The target is a DUF4019 domain-containing protein from Agarivorans, with the sequence: MKINKELKTEAVNEALAWLHLIDNSHYGKAYKATADYFRSQISLDELSKRITLVNQQVGETTRRTFKSANHICKVPNAPVGDYVVIEFELEAEYLQKVIETVTPVFENGHWKVCGYYVSAA

The starting binder is a nanobody, numbered sequentially along its chain: EVQLVESGGGVVQPGGSLRLSCAASGFTLSNYIMAWYRQAAGIERELIASIFDEPNTRYVDSVKGRFTISRDNSENTMYLQMNSLRAEDTGLYYCARITLFPLRQTYWGQGTLVTVSS

In silico complex, binder last:
């Protein structure tokens, strides 16, 4: 599927809204805002444990800056679909530069988060 | 394909030492948060140590000062040096790449068994 700039912007806005929930430890709401496929693979308990591990490793977020948004259709071992891989540059308590990646998928007319991780800049 | 292979487990007396290895393939280990977990019989896996870059290592209190997590980027391998082992350290040890997507790709290896007994 072709993704126009407006749809990409909507995906980025959903990722930011989801990150706001995560930053405020609203894991129940964050879990409900994820895609059906994501919830079929991970429980709320596992989501909260993994996010807690990330927060323990990098510390509290002090600044988050949009870096990129790239549309892809194939993600290894996930359903074919419309994904937007969104990268933010993160400044956090224990590390000055970290890449935070959030991946919404287009599901039933809405963007839903189905991926999150951090990596070295 | 992402794979993690643990090795180095064995039987050791209390107070002994072991060094576990986690060989990674299909990704660059140093780009991710990597962790060691352990699982005693009948208990849920517990995080024991994590590493993201050299100054950013974390340990649970029960292993702090006894265990050291490290990595060798040229061999794409993570290690867990375990010293002053106790009976309660007995369990199956797993390494993991910490991601939420794709979940199946960020899996545990088969584990390596550590037994601490007299």
């Amino acid at each position: 599927m072709k993704i126009n700039k407006e749809l990409k912007t909507e995906a980025v806005n959903e990722a930011l809204a989801w990150l706001h929930l995560i930053d405020n430890s609203h894991y129940g709401k964050a879990y409900k805002a994820t895609a059906d496929y994501f919830r079929s693979q991970i429980s709320l308990d596992e989501l909260s444990k993994r996010i807690t591990l990330v927060n323990q490793q990098v510390g509290e977020t002090t600044r988050r800056t949009f870096k990129s948004a790239n549309h892809i259709c194939k993600v290894p071992n996930a359903p074919v679909g419309d994904y937007v891989v969104i990268e933010f540059e993160l400044e956090a308590e224990y590390l000055q530069k970290v890449i935070e990646t959030v991946t919404p998928v287009f599901e039933n007319g809405h963007w839903k988060v189905c991926g999150y991780y951090v990596s070295a800049a | 394909e992402v794979q993690l292979v643990e090795s180095g487990g064995g039987v050791v007396q209390p107070g002994g030492s072991l060094r576990l290895s986690c060989a990674a393939s299909g990704f660059t280990l140093s780009n991710y948060i990597m962790a060691w977990y352990r699982q005693a019989a009948g208990i849920e896996r517990e995080l024991i140590a994590s590493i993201f870059d050299e100054p950013n290592t974390r340990y649970v209190d029960s292993v702090k000062g006894r265990f050291t997590i490290s990595r060798d980027n040229s061999e794409n391998t993570m290690y867990l040096q375990m010293n002053s082992l106790r009976a309660e350290d007995t369990g199956l040890y797993y390494c993991a790449r910490i991601t939420l997507f794709p979940l199946r790709q960020t899996y545990w290896g088969q584990g390596t068994l550590v037994t601490v007994s007299s």

All structures and outcomes described here are computed predictions, plausible but untested by experiment.

Introducing I51->D/L100->D is predicted to lower binding to the target. In the starting design, which is the first baseline, binder L100 in CDR3 nestles among target F38, L47, R50, I51 and Y116, while binder I51 in CDR2 only grazes target Q57. The variant cannot be placed reliably on the target. Burying a carboxylate in the largely nonpolar site around position 100 is a likely cost, although this step does not separate the two mutations.

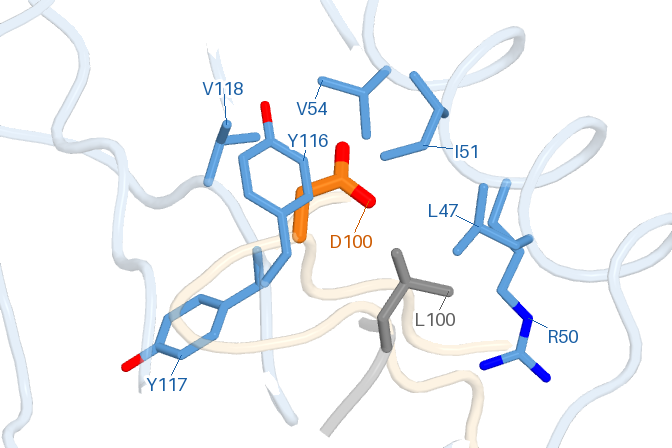
L100->D is overlaid on the earlier pose, with the old side chain in gray, the new one in orange, and target residues including L47, R50, I51 and Y116 in blue. These views use one predicted model apiece and draw its polar contacts as dashes; some don't hold up in repeat predictions, and the text doesn't count them.

If F52->I is introduced, the expected result is weaker binding. Binder F52, in CDR2, spreads its ring across target Q57, V58, L95, V98, V118, S119 and A120. With isoleucine, no convincing complex emerges. The new side chain is still hydrophobic, but it is smaller and branched, and probably cannot cover the same surface.

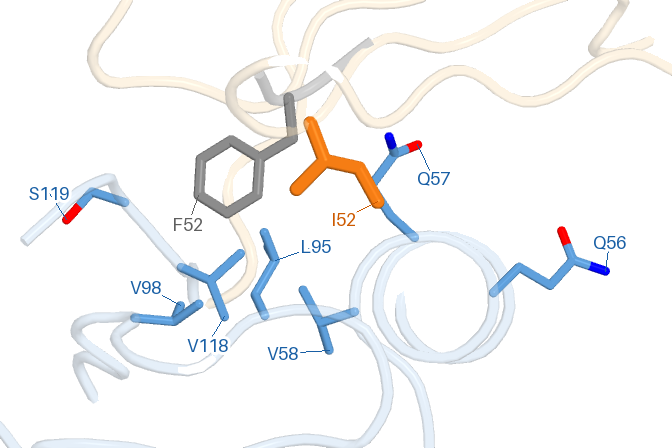
F52->I is superimposed on the earlier pose beside target Q57, V58, L95, V98 and V118.

Introducing N56->D into the binder decreases its predicted affinity. Binder N56, also in CDR2, hydrogen bonds with both the side chain and the backbone of target Q57. Aspartate has nearly the same shape, but it is charged and its side chain cannot donate a hydrogen bond. That may break up the network, though the variant's placement is too uncertain to show it.

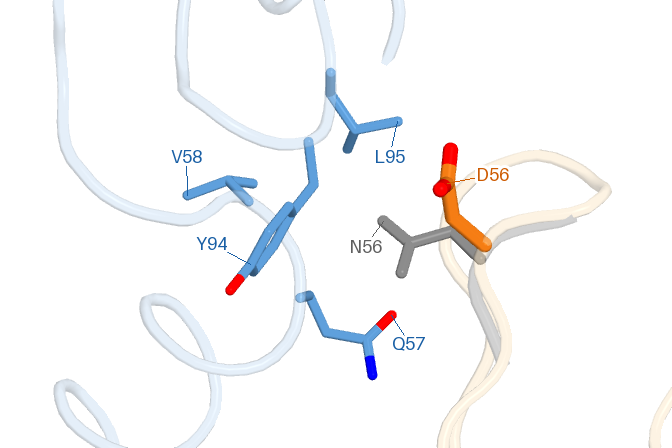
N56->D is shown with target Q57, V58, Y94 and L95.

With T57->L, binding is expected to be compromised. Binder T57 in CDR2 has only a glancing contact with target Q57, and the leucine variant has no dependable pose, so the contacts do not explain the loss.

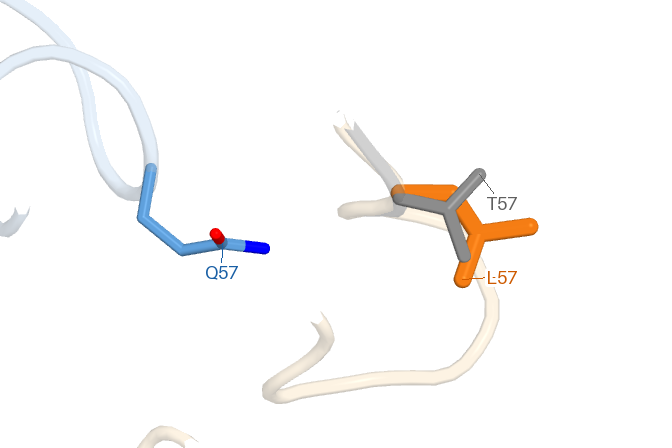
T57->L is laid onto the earlier pose next to target Q57.

Introducing S50->Q/I51->L is predicted to weaken binding. In CDR2, binder S50 hydrogen bonds to target Q57, which binder I51 merely brushes. How the double mutant would sit on the target is unresolved. Glutamine can also form hydrogen bonds, but it may be too long for a gap that serine spans. Either mutation could be responsible.

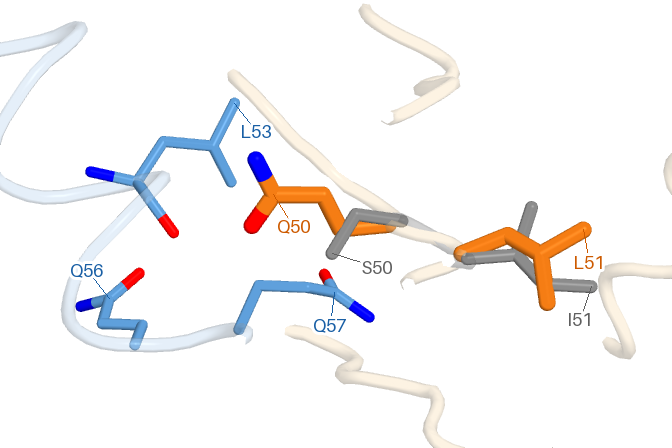
S50->Q/I51->L is overlaid on the earlier pose near target L53, Q56 and Q57.

If I51->L is introduced alone, the computed verdict is impaired binding. Once again there is no trustworthy pose, so the previous loss need not have come from S50->Q. Binder I51 has so little contact with the target that an indirect effect seems likely: its branching may help hold neighbors S50 and F52 in position.

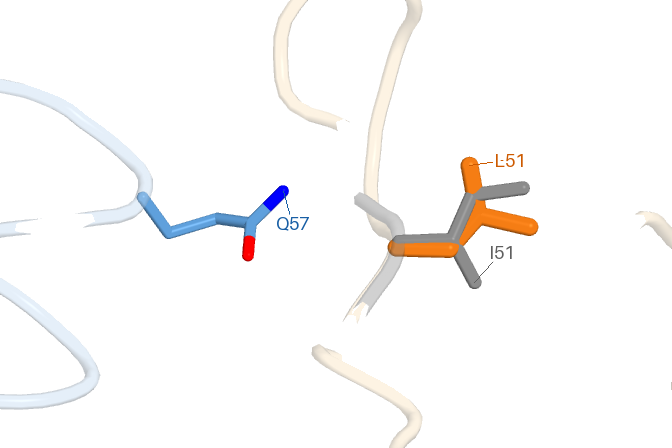
I51->L is superimposed on the earlier pose beside target Q57.

Introducing S30->T/T99->W into the binder reduces its modelled affinity. Binder S30 in CDR1 lies at the fringe, by target A120. Binder T99 in CDR3 rests against target Y117 and hydrogen bonds through its backbone to target R50. The variant's binding mode is uncertain. Tryptophan is much the larger change and might crowd the loop, but its effect is not isolated. The starting design remains the baseline.

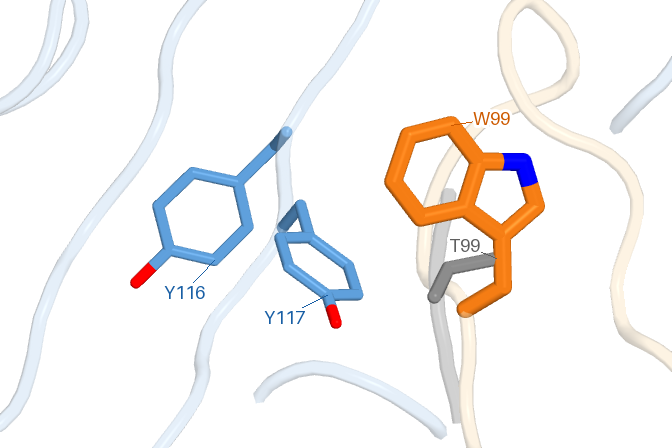
T99->W is shown with target Y116 and Y117.

With Y32->F/L100->V, binding is expected to improve. In CDR1, binder F32 keeps the tyrosine's contact with target Y117. In CDR3, V100 no longer reaches target F38 and L47, but it still meets R50, I51 and Y116 and keeps the backbone hydrogen bond to Y116.

Elsewhere, binder I33 gains contact with target L53, binder F101 reaches target T34, and the backbone of binder F52 bonds to target Q57, while binder Q105 leaves target N77. The trimmed side chains may let the loops settle more snugly, though neither mutation can be credited alone. Both are carried into the new baseline.

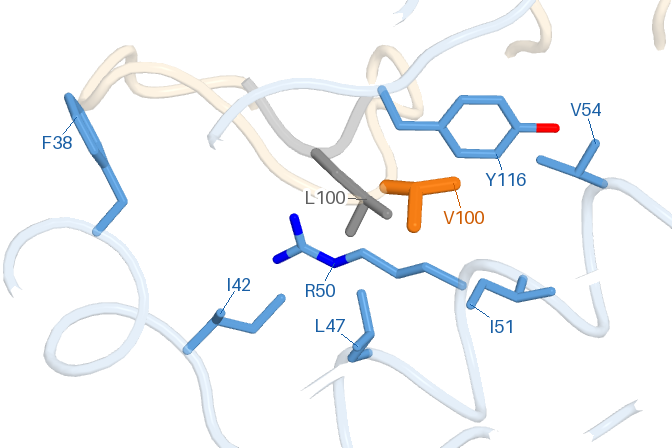
L100->V is shown among target F38, L47, R50, I51 and Y116.

Introducing T99->I is predicted to raise binding to the target. Like threonine, binder I99 lies against target Y117 and bonds through its backbone to target R50. Binder D53 loses a contact with target L95, so the contacts alone do not account for the gain. Plausibly, isoleucine preserves threonine's branched shape while offering the aromatic ring more nonpolar surface. The mutation joins the baseline.

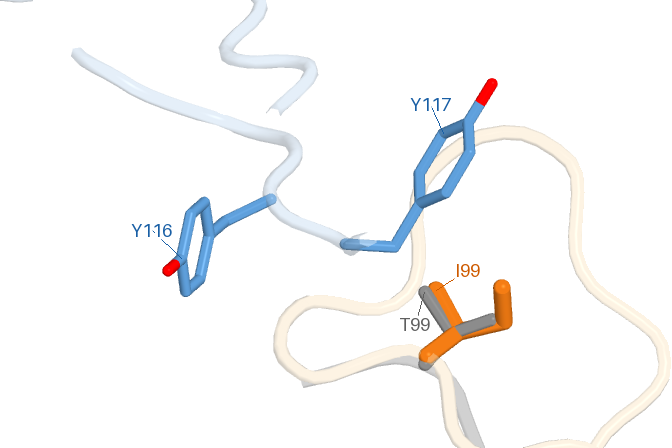
T99->I is shown beside target Y116 and Y117.

If F52->V is introduced, the predicted result is severely impaired binding. The baseline's ring covers target V58, L95, V98 and V118 through A120, whereas the valine variant finds no well-defined position on the target. As with isoleucine, hydrophobic character seems insufficient without the ring's reach and flat face. F52 stays.

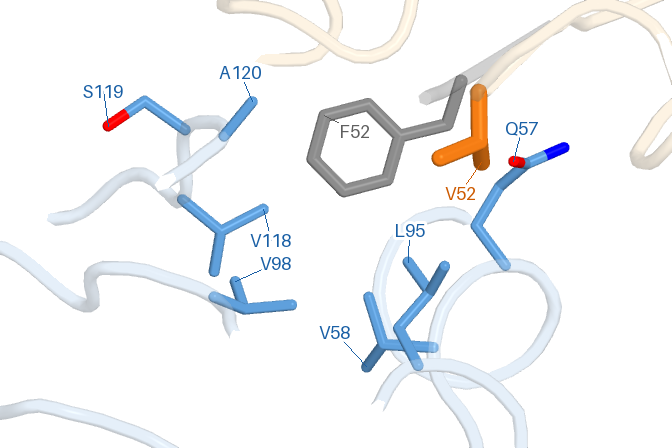
F52->V is laid onto the earlier pose among target V58, L95, V98, V118 and A120.

Introducing L103->P into the binder increases its computed affinity. In the baseline, this CDR3 leucine touches target F38, V75, T103 and C114, while proline sits against target Q41 and I42 instead. In the resulting complex, target F38 is met by binder F101 and P102.

Proline restricts the backbone, and a second one directly after P102 may favor a loop shape that suits this surface. If so, the shape of the loop matters more here than the reach of the side chain. P103 becomes part of the baseline.

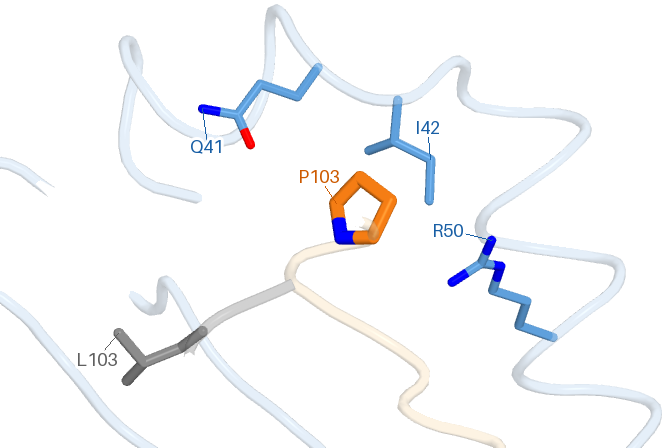
L103->P is shown with the old binder laid onto the new pose, near target Q41, I42 and R50.

With F32->Y/I99->R, binding is expected to be badly compromised. The restored binder Y32 contacts target S119, where F32 leaned on target Y117. Binder R99 retains both the Y117 contact and the backbone bond to target R50. The displaced ring may be costly, as may a positive charge close to target R50, but the two effects cannot be told apart. Neither mutation is kept.

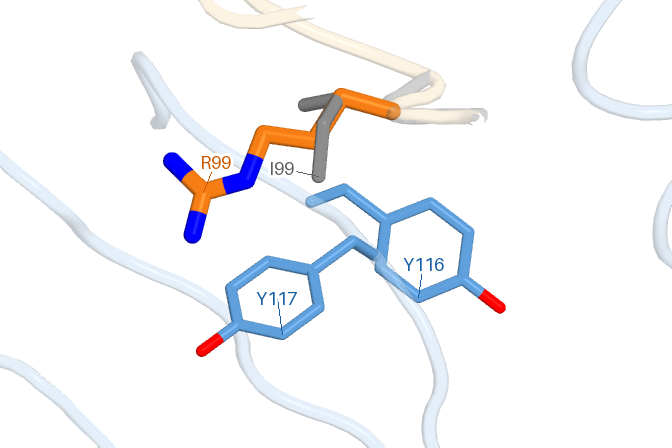
I99->R is shown with target Y116 and Y117.

Introducing V100->K/R104->M is predicted to lower binding sharply. Binder V100 fits against target R50, I51 and Y116, whereas binder R104, further along CDR3, only skims target Y37, Q41 and N77. No reliable complex is obtained. Lysine is the likelier culprit, since it brings a long, charged chain into a mostly nonpolar site bordered by an arginine. This echoes the step containing L100->D, though neither charge is tested alone.

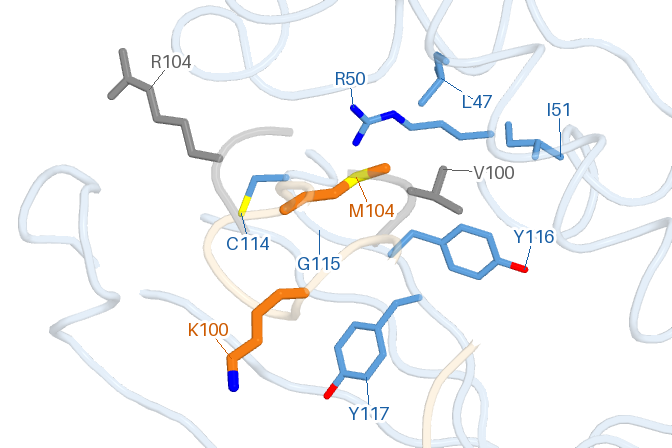
V100->K/R104->M is overlaid on the earlier pose with target L47, R50, I51 and Y116.

If N31->R is introduced, the modelled verdict is essentially no change in binding. Binder N31 in CDR1 pairs with target A120 through a hydrogen bond between their backbones, and R31 does the same. Such a bond needs no particular side chain, which probably explains the tolerance. The baseline keeps N31.

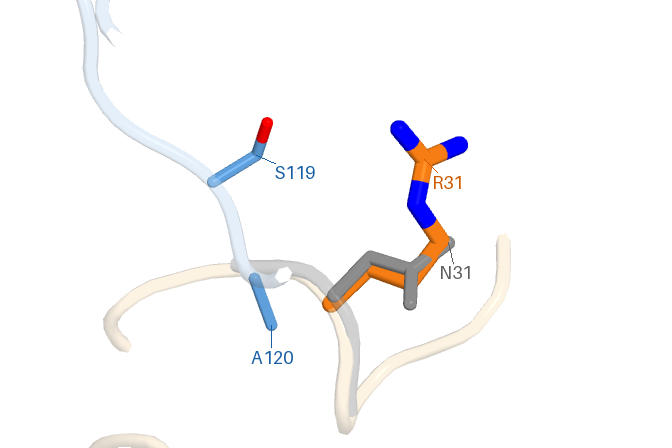
N31->R is shown beside target S119 and A120.

Introducing F32->L/S50->N into the binder greatly decreases its predicted affinity. Binder L32 still touches target Y117, and binder N50 still hydrogen bonds to target Q57. The losses appear elsewhere: binder N56 gives up its bond to the backbone of target Q57, and binder F101 parts from target G115. Either mutation may shift the fit enough to disturb other residues, so keeping a local contact does not ensure an equivalent interface. Both are dropped.

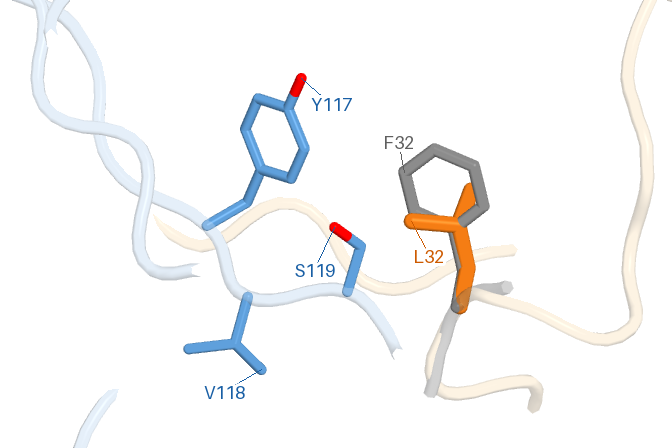
F32->L is shown with target Y117, V118 and S119.

With T57->I, binding is expected to stay about the same. Binder I57, like threonine, makes only marginal contact with target Q57. Leucine at this position was unfavorable, albeit on an earlier baseline. Threonine and isoleucine both branch at the beta carbon and leucine does not, so the position may favor that shape for structural reasons. T57 is retained.

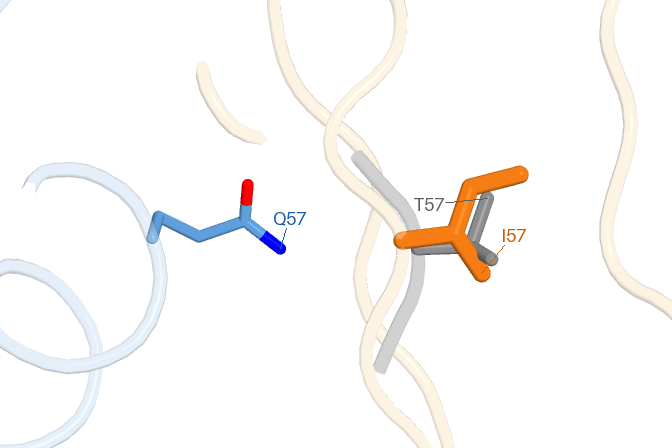
T57->I is shown next to target Q57.

Introducing F52->A is predicted to reduce binding greatly. Binder A52 still touches target Q57 and L95, but it loses V58, V98, V118, S119 and A120, along with its backbone bond to Q57. Binder N56 loses its bond to the backbone of target Q57, and binder I33 leaves target L53. New contacts form from binder N56 to target Y94 and L95, and from binder R58 to target Y94, but they apparently cannot make up for the missing ring.

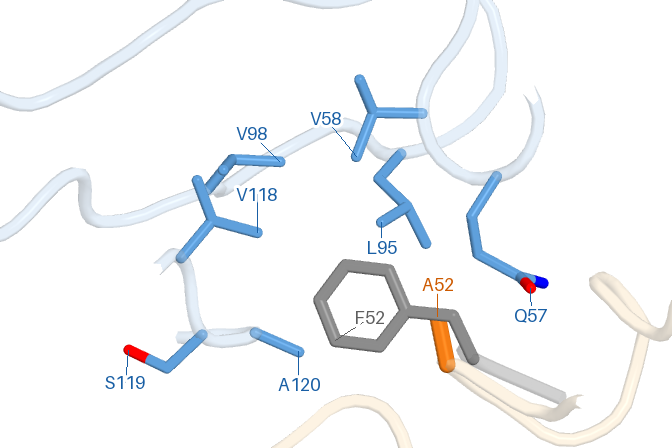
F52->A is shown among target Q57, V58, L95, V98 and V118.

If R104->G is introduced, the expected result is little or no change in binding. Binder R104 has only faint contact with target Y37, Q41 and N77, and glycine remains just within reach of N77. Removing the whole side chain at no clear cost suggests that it contributes little, and strengthens the suspicion that lysine drove the loss with V100->K/R104->M. The baseline keeps R104.

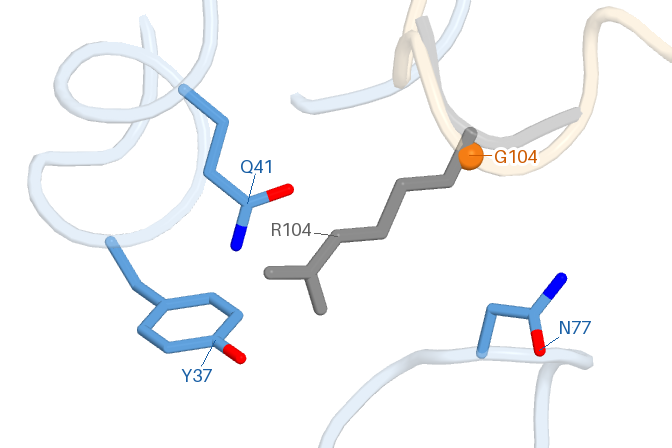
R104->G is shown near target Y37, Q41 and N77.

Introducing F52->S into the binder causes a large fall in computed affinity. Serine is small and polar, offering neither the ring's bulk nor its nonpolar face to target V58, L95, V98 and V118. The variant cannot be positioned with any certainty, consistent with the loss of an anchor, and the baseline stands.

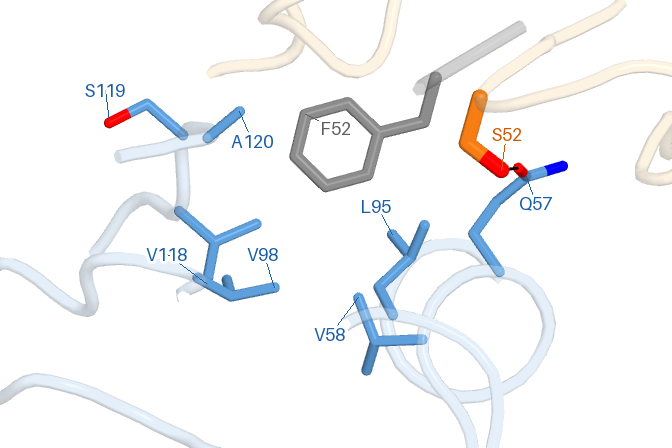
F52->S is superimposed on the earlier pose among target V58, L95, V98 and V118.

The best design carries Y32->F/T99->I/L100->V/L103->P and is predicted, with a well-defined interface, to bind far better than the starting nanobody. Its sequence is: EVQLVESGGGVVQPGGSLRLSCAASGFTLSNFIMAWYRQAAGIERELIASIFDEPNTRYVDSVKGRFTISRDNSENTMYLQMNSLRAEDTGLYYCARIIVFPPRQTYWGQGTLVTVSS

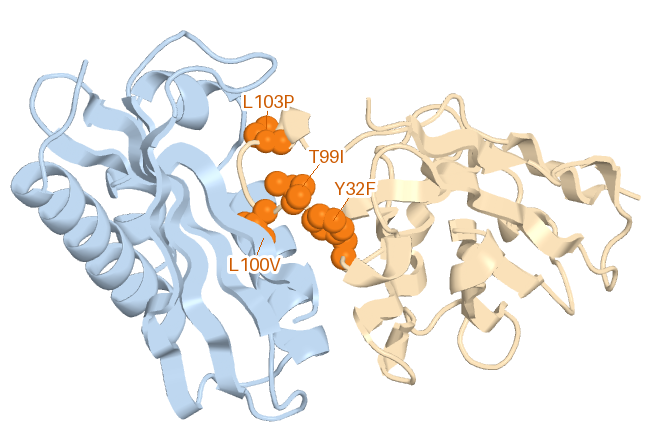
The whole final complex is shown with the target in pale blue, the binder in pale orange, and the side chains that differ from the start as orange spheres.

Against this target, the predictions favor a large, flat, nonpolar side chain at binder position 52, covering the patch around target V58, L95, V98 and V118. Phenylalanine outperforms isoleucine, valine, alanine and serine. Beside it, they favor the compact polar residues S50 and N56, which hydrogen bond to target Q57, and beta-branched residues at binder positions 51 and 57. Binder I33, L47 and I98 add nonpolar contact with target L53, though no step tests them.

In CDR1 and CDR3, the favored combination places F32 and I99 against target Y117, and a compact V100 against target R50, I51 and Y116. Binder F101 covers the surface around target F38, and P103 may steady the loop. Backbone hydrogen bonds tie CDR3 to target R50 and Y116. Binder positions 31 and 104 appear more forgiving, though the single mutations tried there bring no gain.

The predictions argue most clearly against shrinking binder F52, making position 56 acidic, or placing leucine at 51 or 57. More tentatively, because the evidence comes from paired mutations, they also disfavor a charge at 100, tryptophan or arginine at 99, a longer side chain at 50, and loss of the aromatic ring at 32.